Researcher: The site on 5-formyltetrahydrofolate cyclo-ligase from Maricaulis combines small hydrophobic side chains on helices with a loop whose backbone offers hydrogen bonds. How does a helical minibinder of 88 residues satisfy both?

The target sequence: MPSPDPKSELRRRLLAARRTAAQARPDGAVKLVHHWPADLLVVNRVIAAYRPLPGEMDPGPLMRMLVAAGARLALPVMPEGEGGLSFHAYADGDSLERRRFGVEEPLREAAEVRPDIVLVPLVGADLAGNRLGFGKGYYDRTLQALRRTGAVLAIGLAYAEQVLETLPAEPHDERLDAVLTDVEFLGISSQPD

The starting binder: MDRRELRREFLQLIQLIAKAIYSWRADGGPDNAEDIEIIKEFEKTIKKYLKNPKNPDNREERRELLRSLRRQRKRLSKLRKRRRKKKR

Folding the sequences together gives this model.
Amino acid sequence: MPSPDPKSELRRRLLAARRTAAQARPDGAVKLVHHWPADLLVVNRVIAAYRPLPGEMDPGPLMRMLVAAGARLALPVMPEGEGGLSFHAYADGDSLERRRFGVEEPLREAAEVRPDIVLVPLVGADLAGNRLGFGKGYYDRTLQALRRTGAVLAIGLAYAEQVLETLPAEPHDERLDAVLTDVEFLGISSQPD
Amino acid sequence: MDRRELRREFLQLIQLIAKAIYSWRADGGPDNAEDIEIIKEFEKTIKKYLKNPKNPDNREERRELLRSLRRQRKRLSKLRKRRRKKKR
Repeated sequence: MPSPDPKSELRRRLLAARRTAAQARPDGAVKLVHHWPADLLVVNRVIAAYRPLPGEMDPGPLMRMLVAAGARLALPVMPEGEGGLSFHAYADGDSLERRRFGVEEPLREAAEVRPDIVLVPLVGADLAGNRLGFGKGYYDRTLQALRRTGAVLAIGLAYAEQVLETLPAEPHDERLDAVLTDVEFLGISSQPD
Repeated sequence: MDRRELRREFLQLIQLIAKAIYSWRADGGPDNAEDIEIIKEFEKTIKKYLKNPKNPDNREERRELLRSLRRQRKRLSKLRKRRRKKKR
């Protein structure tokens, strides 16, 4: 019998915790609004969000508040080959195209934009900004490419139970700058406290 | 107060008001015409600003917008206090 991959076991545990939290707190997505930092100004910023897969923290309520505060939104489009996600302008009511795994994407003719802030879906995060996803590497490649051309703020969205003290991490993985949960905003610092 | 400080205060107030309104909607509001009117006034002010991404050119119009936003913030603060009292 093959031994379980430690990351696979951790993913299963974190996905179960996420499911339990989502069921226990149906208003969790709305709590993201409360915990968004007041001094993280978003006017005229481009914020890349996502259309949540089943079980993922839903950024919808947060997106509505951010637009009301003057942000512009973008949504990801999967690459046709290898590579990272591209982000295309999105406004409420714009046409979406259902793609692989049921994910809704903006039409490719929507303008491609460079985000200032990327909201990142995840399975798990830790206090150092490491992130556990489904192992496909789209956000790691995306953040790597964006950070080569300028500053970008990567904020993971999660239920509090998806945040651990530590995660197994590769030295080359792209880190989050913060994690926003239904109970708090966790800024990640690279400097000693 | 110089133009940079006015602009930053204006942007900070916009975001604080947006947070308050959308947190309030999450808590089951608004449920009356007065509260709905506060939200409409905020949305109208924000749309006016976003439609013209430069702040209004003259200083008096900028001051009027700041006063309007400060009034809206005060009204929202009073409503939050009333809702907390009801929960006790």

Modeller: It lays its first helix across the site. Every structure and binding effect we discuss is computed, not measured.

Researcher: The first mutant changes the binder's G to N at position 29, in a loop, and R to K at position 82, in helix 3. Neither original residue has a steady target contact.

Modeller: Predicted binding is improved, and both substitutions carry forward. Neither new residue holds a contact, but binder K19 and S23 now pack on target V33, and the backbone of binder D27 hydrogen-bonds to target R64, while binder A26 leaves target V30. Replacing a flexible glycine may settle the loop, though the two effects cannot be separated.

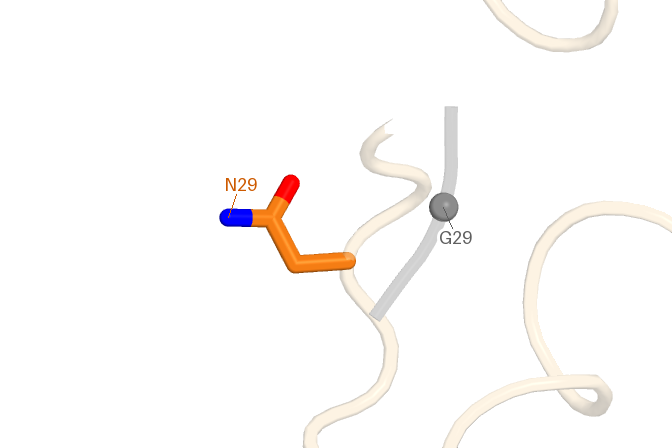
G to N at position 29, with the old binder laid onto the new pose and no target residue near enough to draw; close-ups show old side chains gray, new ones orange and target residues blue. Dashes in these pictures mark polar contacts in a single prediction; a bond that most other predictions lack is treated as absent in the text.

Researcher: On that design, what about A to R at position 26 and Y to R at position 49? Loop residue A26 grazes target D27 and V30; Y49, in helix 2, has no steady contact.

Modeller: The pair is predicted to weaken binding greatly, and no reliable pose emerges. Arginine might crowd the loop, or losing the tyrosine might loosen the fold.

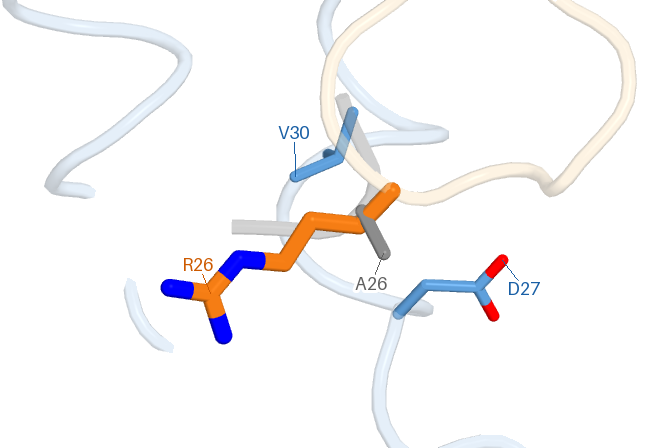
A to R at position 26, with target D27 and V30.

Researcher: Next is S to T at position 23, in helix 1, where the serine rests on target V33.

Modeller: Predicted binding is reduced, and the pose becomes uncertain. Threonine keeps the hydroxyl, but its branched shape may fit poorly here and is less favorable in a helix.

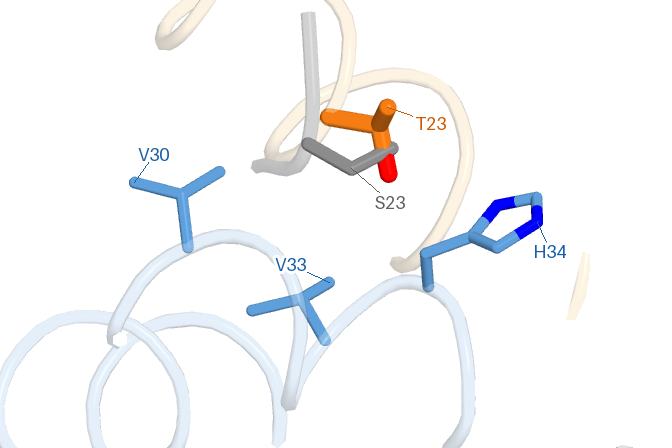
S to T at position 23, with target V30, V33 and H34.

Researcher: And K to M at position 19? This helix 1 lysine packs on target V33 and M65 and hydrogen-bonds to the backbone of H34 and W36.

Modeller: Predicted binding falls sharply, with no dependable pose. Methionine can mimic the lysine's hydrocarbon stem, but it lacks the amino group that donates to backbone carbonyls, which is probably the important loss.

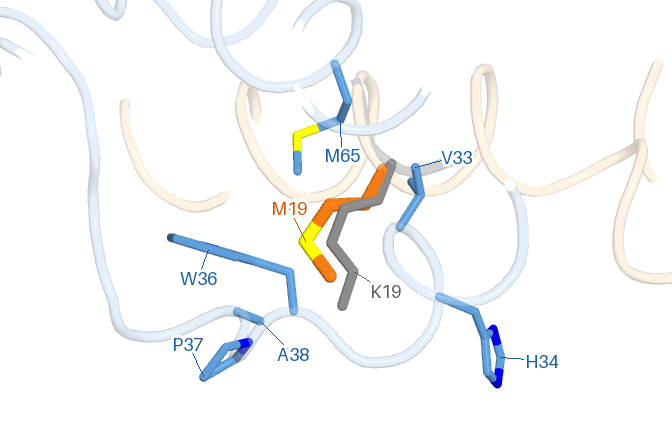
K to M at position 19, with target V33, H34, W36, P37, A38 and M65.

Researcher: Consider S to Y at position 23 with A to Y at position 26. The serine touches target V33, and the alanine brushes target D27 and V30.

Modeller: Together they are predicted to weaken binding severely, and the binder cannot be placed with confidence. Aromatic rings at both positions may need more room than this end of the helix has.

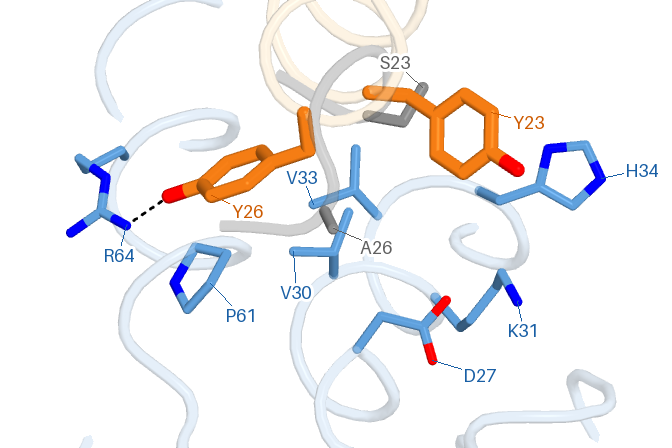
S to Y at position 23 and A to Y at position 26, with target D27, V30, K31, V33, H34, P61 and R64.

Researcher: What of S to A at position 23, again replacing the serine against target V33?

Modeller: Predicted binding is reduced. The alanine only skims target V30 and V33. Binder A26 regains target V30, but binder D27 loses its backbone bond to target R64. With the threonine result, this suggests that both serine's size and its polarity suit the spot.

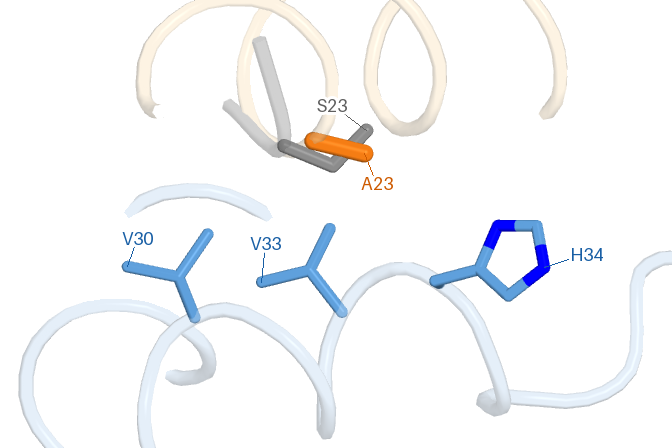
S to A at position 23, with target V30, V33 and H34.

Researcher: Now Q to I at position 15 and K to V at position 19. Q15 hydrogen-bonds to the target backbone at P37, A38, L40 and V42 and packs on L41 and A69. K19 bonds to the backbone of target H34 and W36 and lies against V33 and M65.

Modeller: There is a large drop in predicted binding, and no credible pose. Neither new side chain can hydrogen-bond, so the target's backbone groups would probably be covered without partners. The share due to position 15 is unknown.

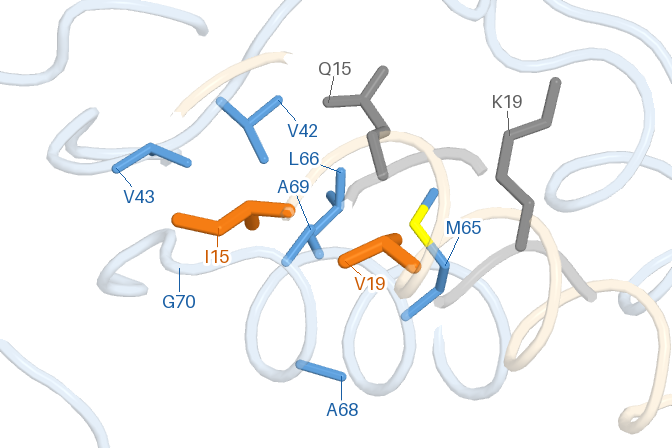
Q to I at position 15 and K to V at position 19, laid onto the earlier pose, with target V42, V43, M65, L66, A68, A69 and G70.

Researcher: How about K to W at position 19, where lysine bonds to target H34 and W36, plus A to K at position 26, where alanine lightly meets target D27 and V30?

Modeller: This mutant is predicted to weaken binding greatly, and its placement is unresolved. A rigid tryptophan probably cannot reproduce the lysine's backbone bonds, in line with the methionine result, though K26 may contribute.

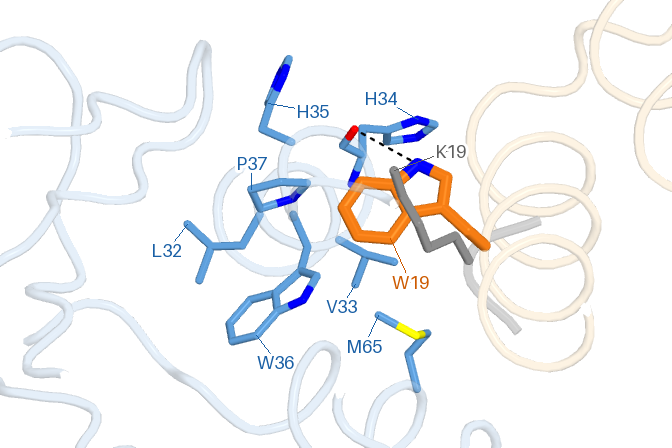
K to W at position 19, with target L32, V33, H34, H35, W36, P37 and M65.

Researcher: Then S to L at position 68, in the binder's helix 3. The serine makes no steady target contact.

Modeller: It is predicted to strengthen binding greatly, and joins the best design so far. The leucine has no steady contact either. Elsewhere, binder N29 now hydrogen-bonds to target R64 and binder I39 packs on target A68, while binder A18 leaves target A69. Leucine favors helices and may firm up the bundle, an indirect effect that the contacts cannot confirm.

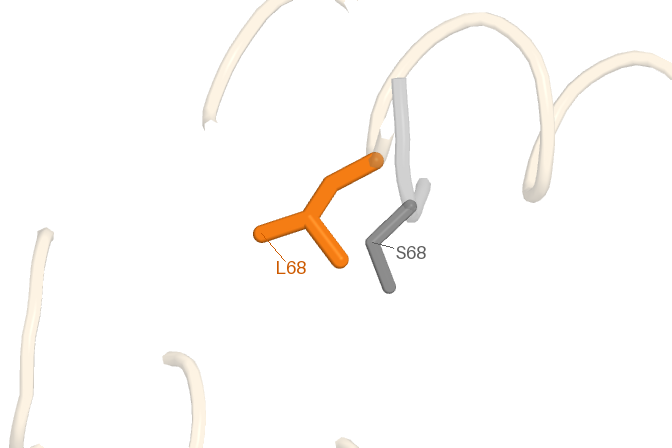
S to L at position 68, with the old binder laid onto the new pose and no target residue near enough to draw.

Researcher: From there, take Q to L at position 12 and A to Y at position 26. Q12, in helix 1, lies on target L41; A26 just reaches target D27 and V30.

Modeller: Predicted binding is much reduced. L12 keeps target L41, and Y26 packs on target V30, P61 and R64 and hydrogen-bonds to R64. However, the binder's K19 loses packing on target H34, its S23 leaves V33, and its D27 releases R64. The ring may gain its contacts by displacing others, though L12 could also be responsible.

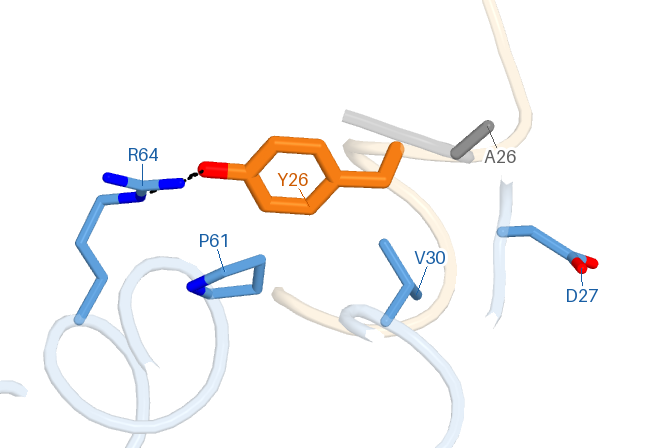
A to Y at position 26, with target D27, V30, P61 and R64.

Researcher: What happens with L to P at position 16, where the leucine packs on target A38?

Modeller: Predicted binding suffers heavily, and no trustworthy pose remains. Proline lacks a backbone NH and probably distorts helix 1 between binder Q15 and K19.

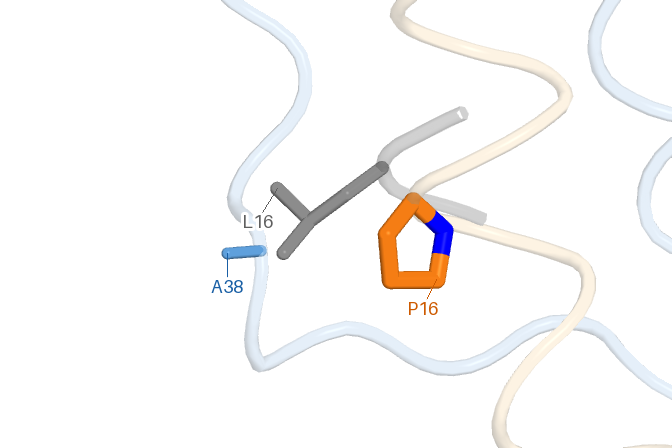
L to P at position 16, with target A38.

Researcher: Another mutant has F to V at position 10, in helix 1, and R to D at position 75, in helix 3. Neither original steadily touches the target.

Modeller: Predicted binding is greatly reduced. The new residues also stay clear. Binder L68 and Q72 reach target G70 and A68, but binder D27 and N29 lose target R64, and binder I39 leaves A68. A smaller hydrophobic residue or a reversed charge may shift the bundle.

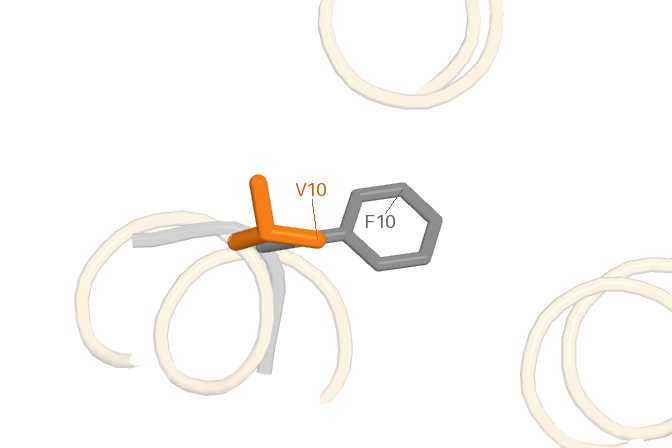
F to V at position 10, with no target residue near enough to draw.

Researcher: And R to E at position 25? This loop arginine makes glancing contact with target V30.

Modeller: That is predicted to weaken binding markedly, leaving the pose in doubt. So faint a contact does not explain it. Perhaps a negative charge unsettles the end of helix 1.

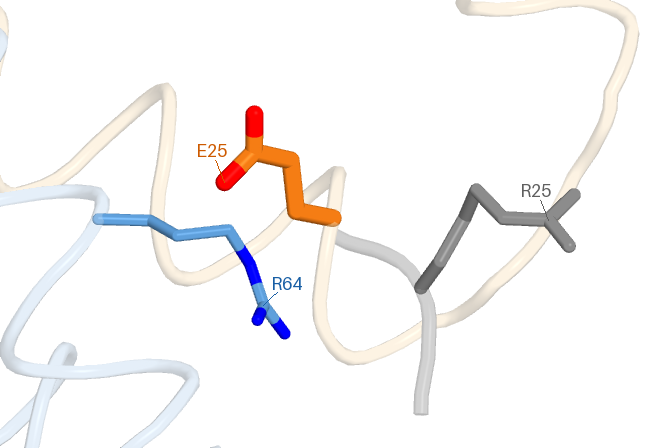
R to E at position 25, laid onto the earlier pose, with target R64.

Researcher: What about L to Q at position 16, replacing the leucine on target A38?

Modeller: Predicted binding is essentially unchanged, so the best design so far stays. Glutamine only brushes target A38, and binder N29 loses its bond to target R64. Neither contact seems essential; position 16 probably needs an intact helix more than a hydrophobic side chain.

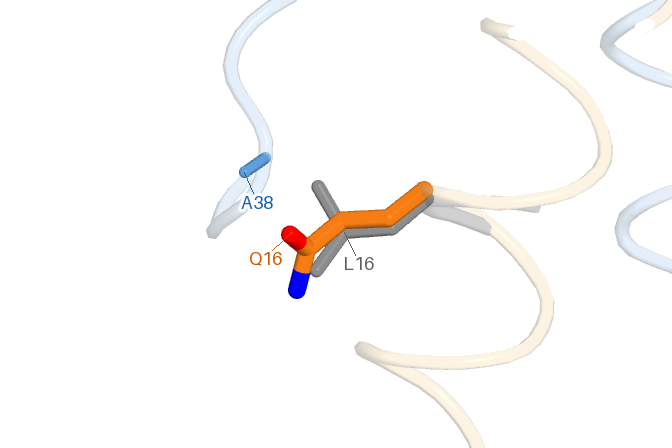
L to Q at position 16, with target A38.

Researcher: Next, L to A at position 11 with R to E at position 25. L11, in helix 1, packs on target V43, and R25 grazes target V30.

Modeller: A steep decline in binding is predicted. A11 still meets target V43, and E25 has no steady contact. Small contacts form with target A69 and V30, but binder L16 leaves target A38, and binder K19 loses target V33 and its bond to H34. The glutamate alone could account for the decline, so the alanine's cost is unclear.

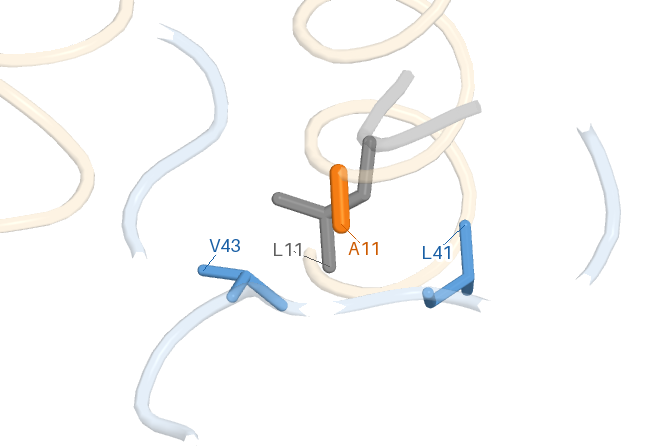
L to A at position 11, with target L41 and V43.

Researcher: How do I to L at position 14 and F to I at position 42 fare? I14, in helix 1, skims target A68 and A69; F42, in helix 2, skims A68.

Modeller: Predicted binding is reduced by a wide margin. L14 keeps its light contacts, but binder I42 and I39 both lose target A68. Although the side chains stay hydrophobic, their new shapes may alter how the helices pack.

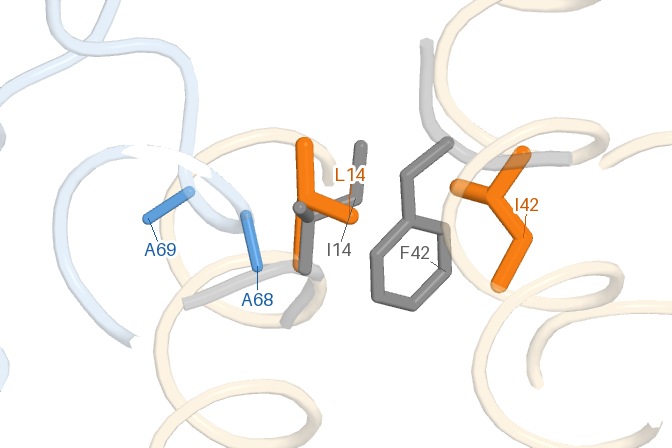
I to L at position 14 and F to I at position 42, with target A68 and A69.

Researcher: Consider Q to L at position 12 and N to D at position 29. Q12 rests on target L41, and N29 hydrogen-bonds to target R64.

Modeller: They are predicted to weaken binding substantially. L12 packs on target A38 and L41, while D29 forms no steady contact, despite a charge that could pair with arginine. Both mutants containing L12 fare poorly, but neither isolates it.

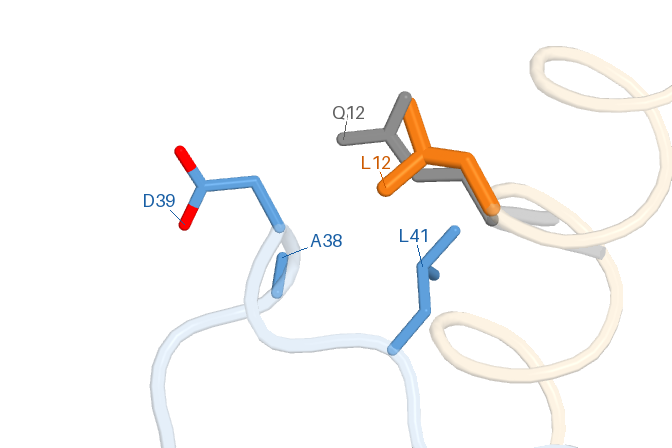
Q to L at position 12, with target A38, D39 and L41.

Researcher: And Y to E at position 22? This helix 1 tyrosine packs on target R64, M65 and A68.

Modeller: Predicted binding is far weaker, with no convincing pose. The ring probably covers a largely nonpolar patch where a carboxylate would be costly to bury, even beside an arginine.

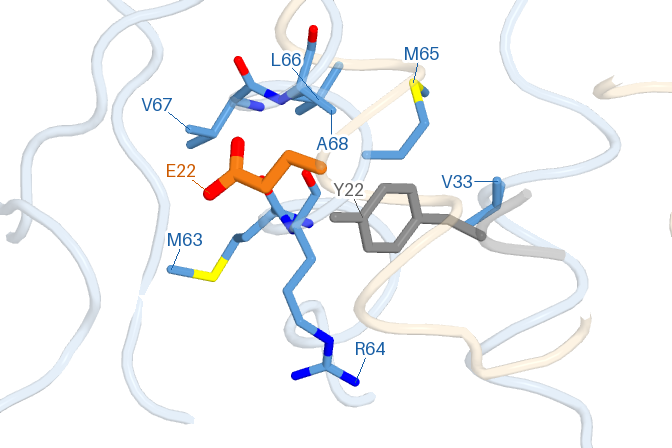
Y to E at position 22, laid onto the earlier pose, with target V33, M63, R64, M65, L66, V67 and A68.

Researcher: Which design is best overall?

Modeller: The one with G to N at position 29, S to L at position 68 and R to K at position 82. Its predicted binding is greatly improved over the start, and its modelled interface is confident.

Its sequence: MDRRELRREFLQLIQLIAKAIYSWRADGNPDNAEDIEIIKEFEKTIKKYLKNPKNPDNREERRELLRLLRRQRKRLSKLRKKRRKKKR

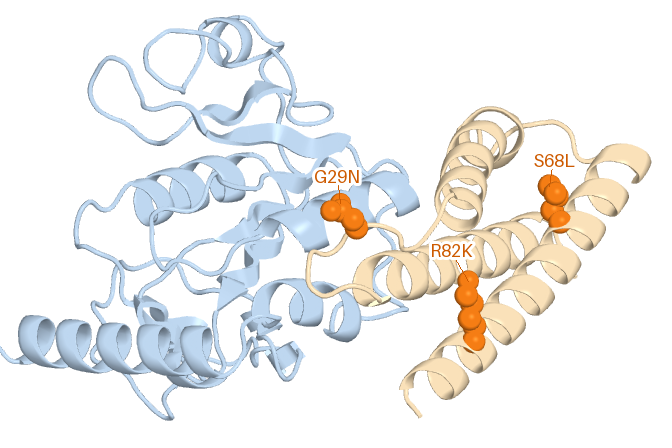
The final complex, with the target pale blue, the binder pale orange and side chains that differ from the start as orange spheres.

Researcher: So what does this target want from a binder?

Modeller: The predictions favor an unbroken helix whose polar side chains bond to the target's backbone: Q15 to the loop from P37 to V42, and K19 to H34 and W36. They favor an aromatic Y22 over target R64, M65 and A68, and a small, polar S23 against V33. Binder L11 and Q12 cover target V43 and L41, while the binder's loop at positions 27 to 29 bonds to R64. Leucine at binder position 68 appears to support this indirectly, and position 16 tolerates glutamine.

They disfavor a hydrophobic residue at binder position 19, proline at 16, and glutamate at 22 or 25. Bulky residues at 26 and reshaped packing between the helices also look risky, although that evidence comes only from paired substitutions.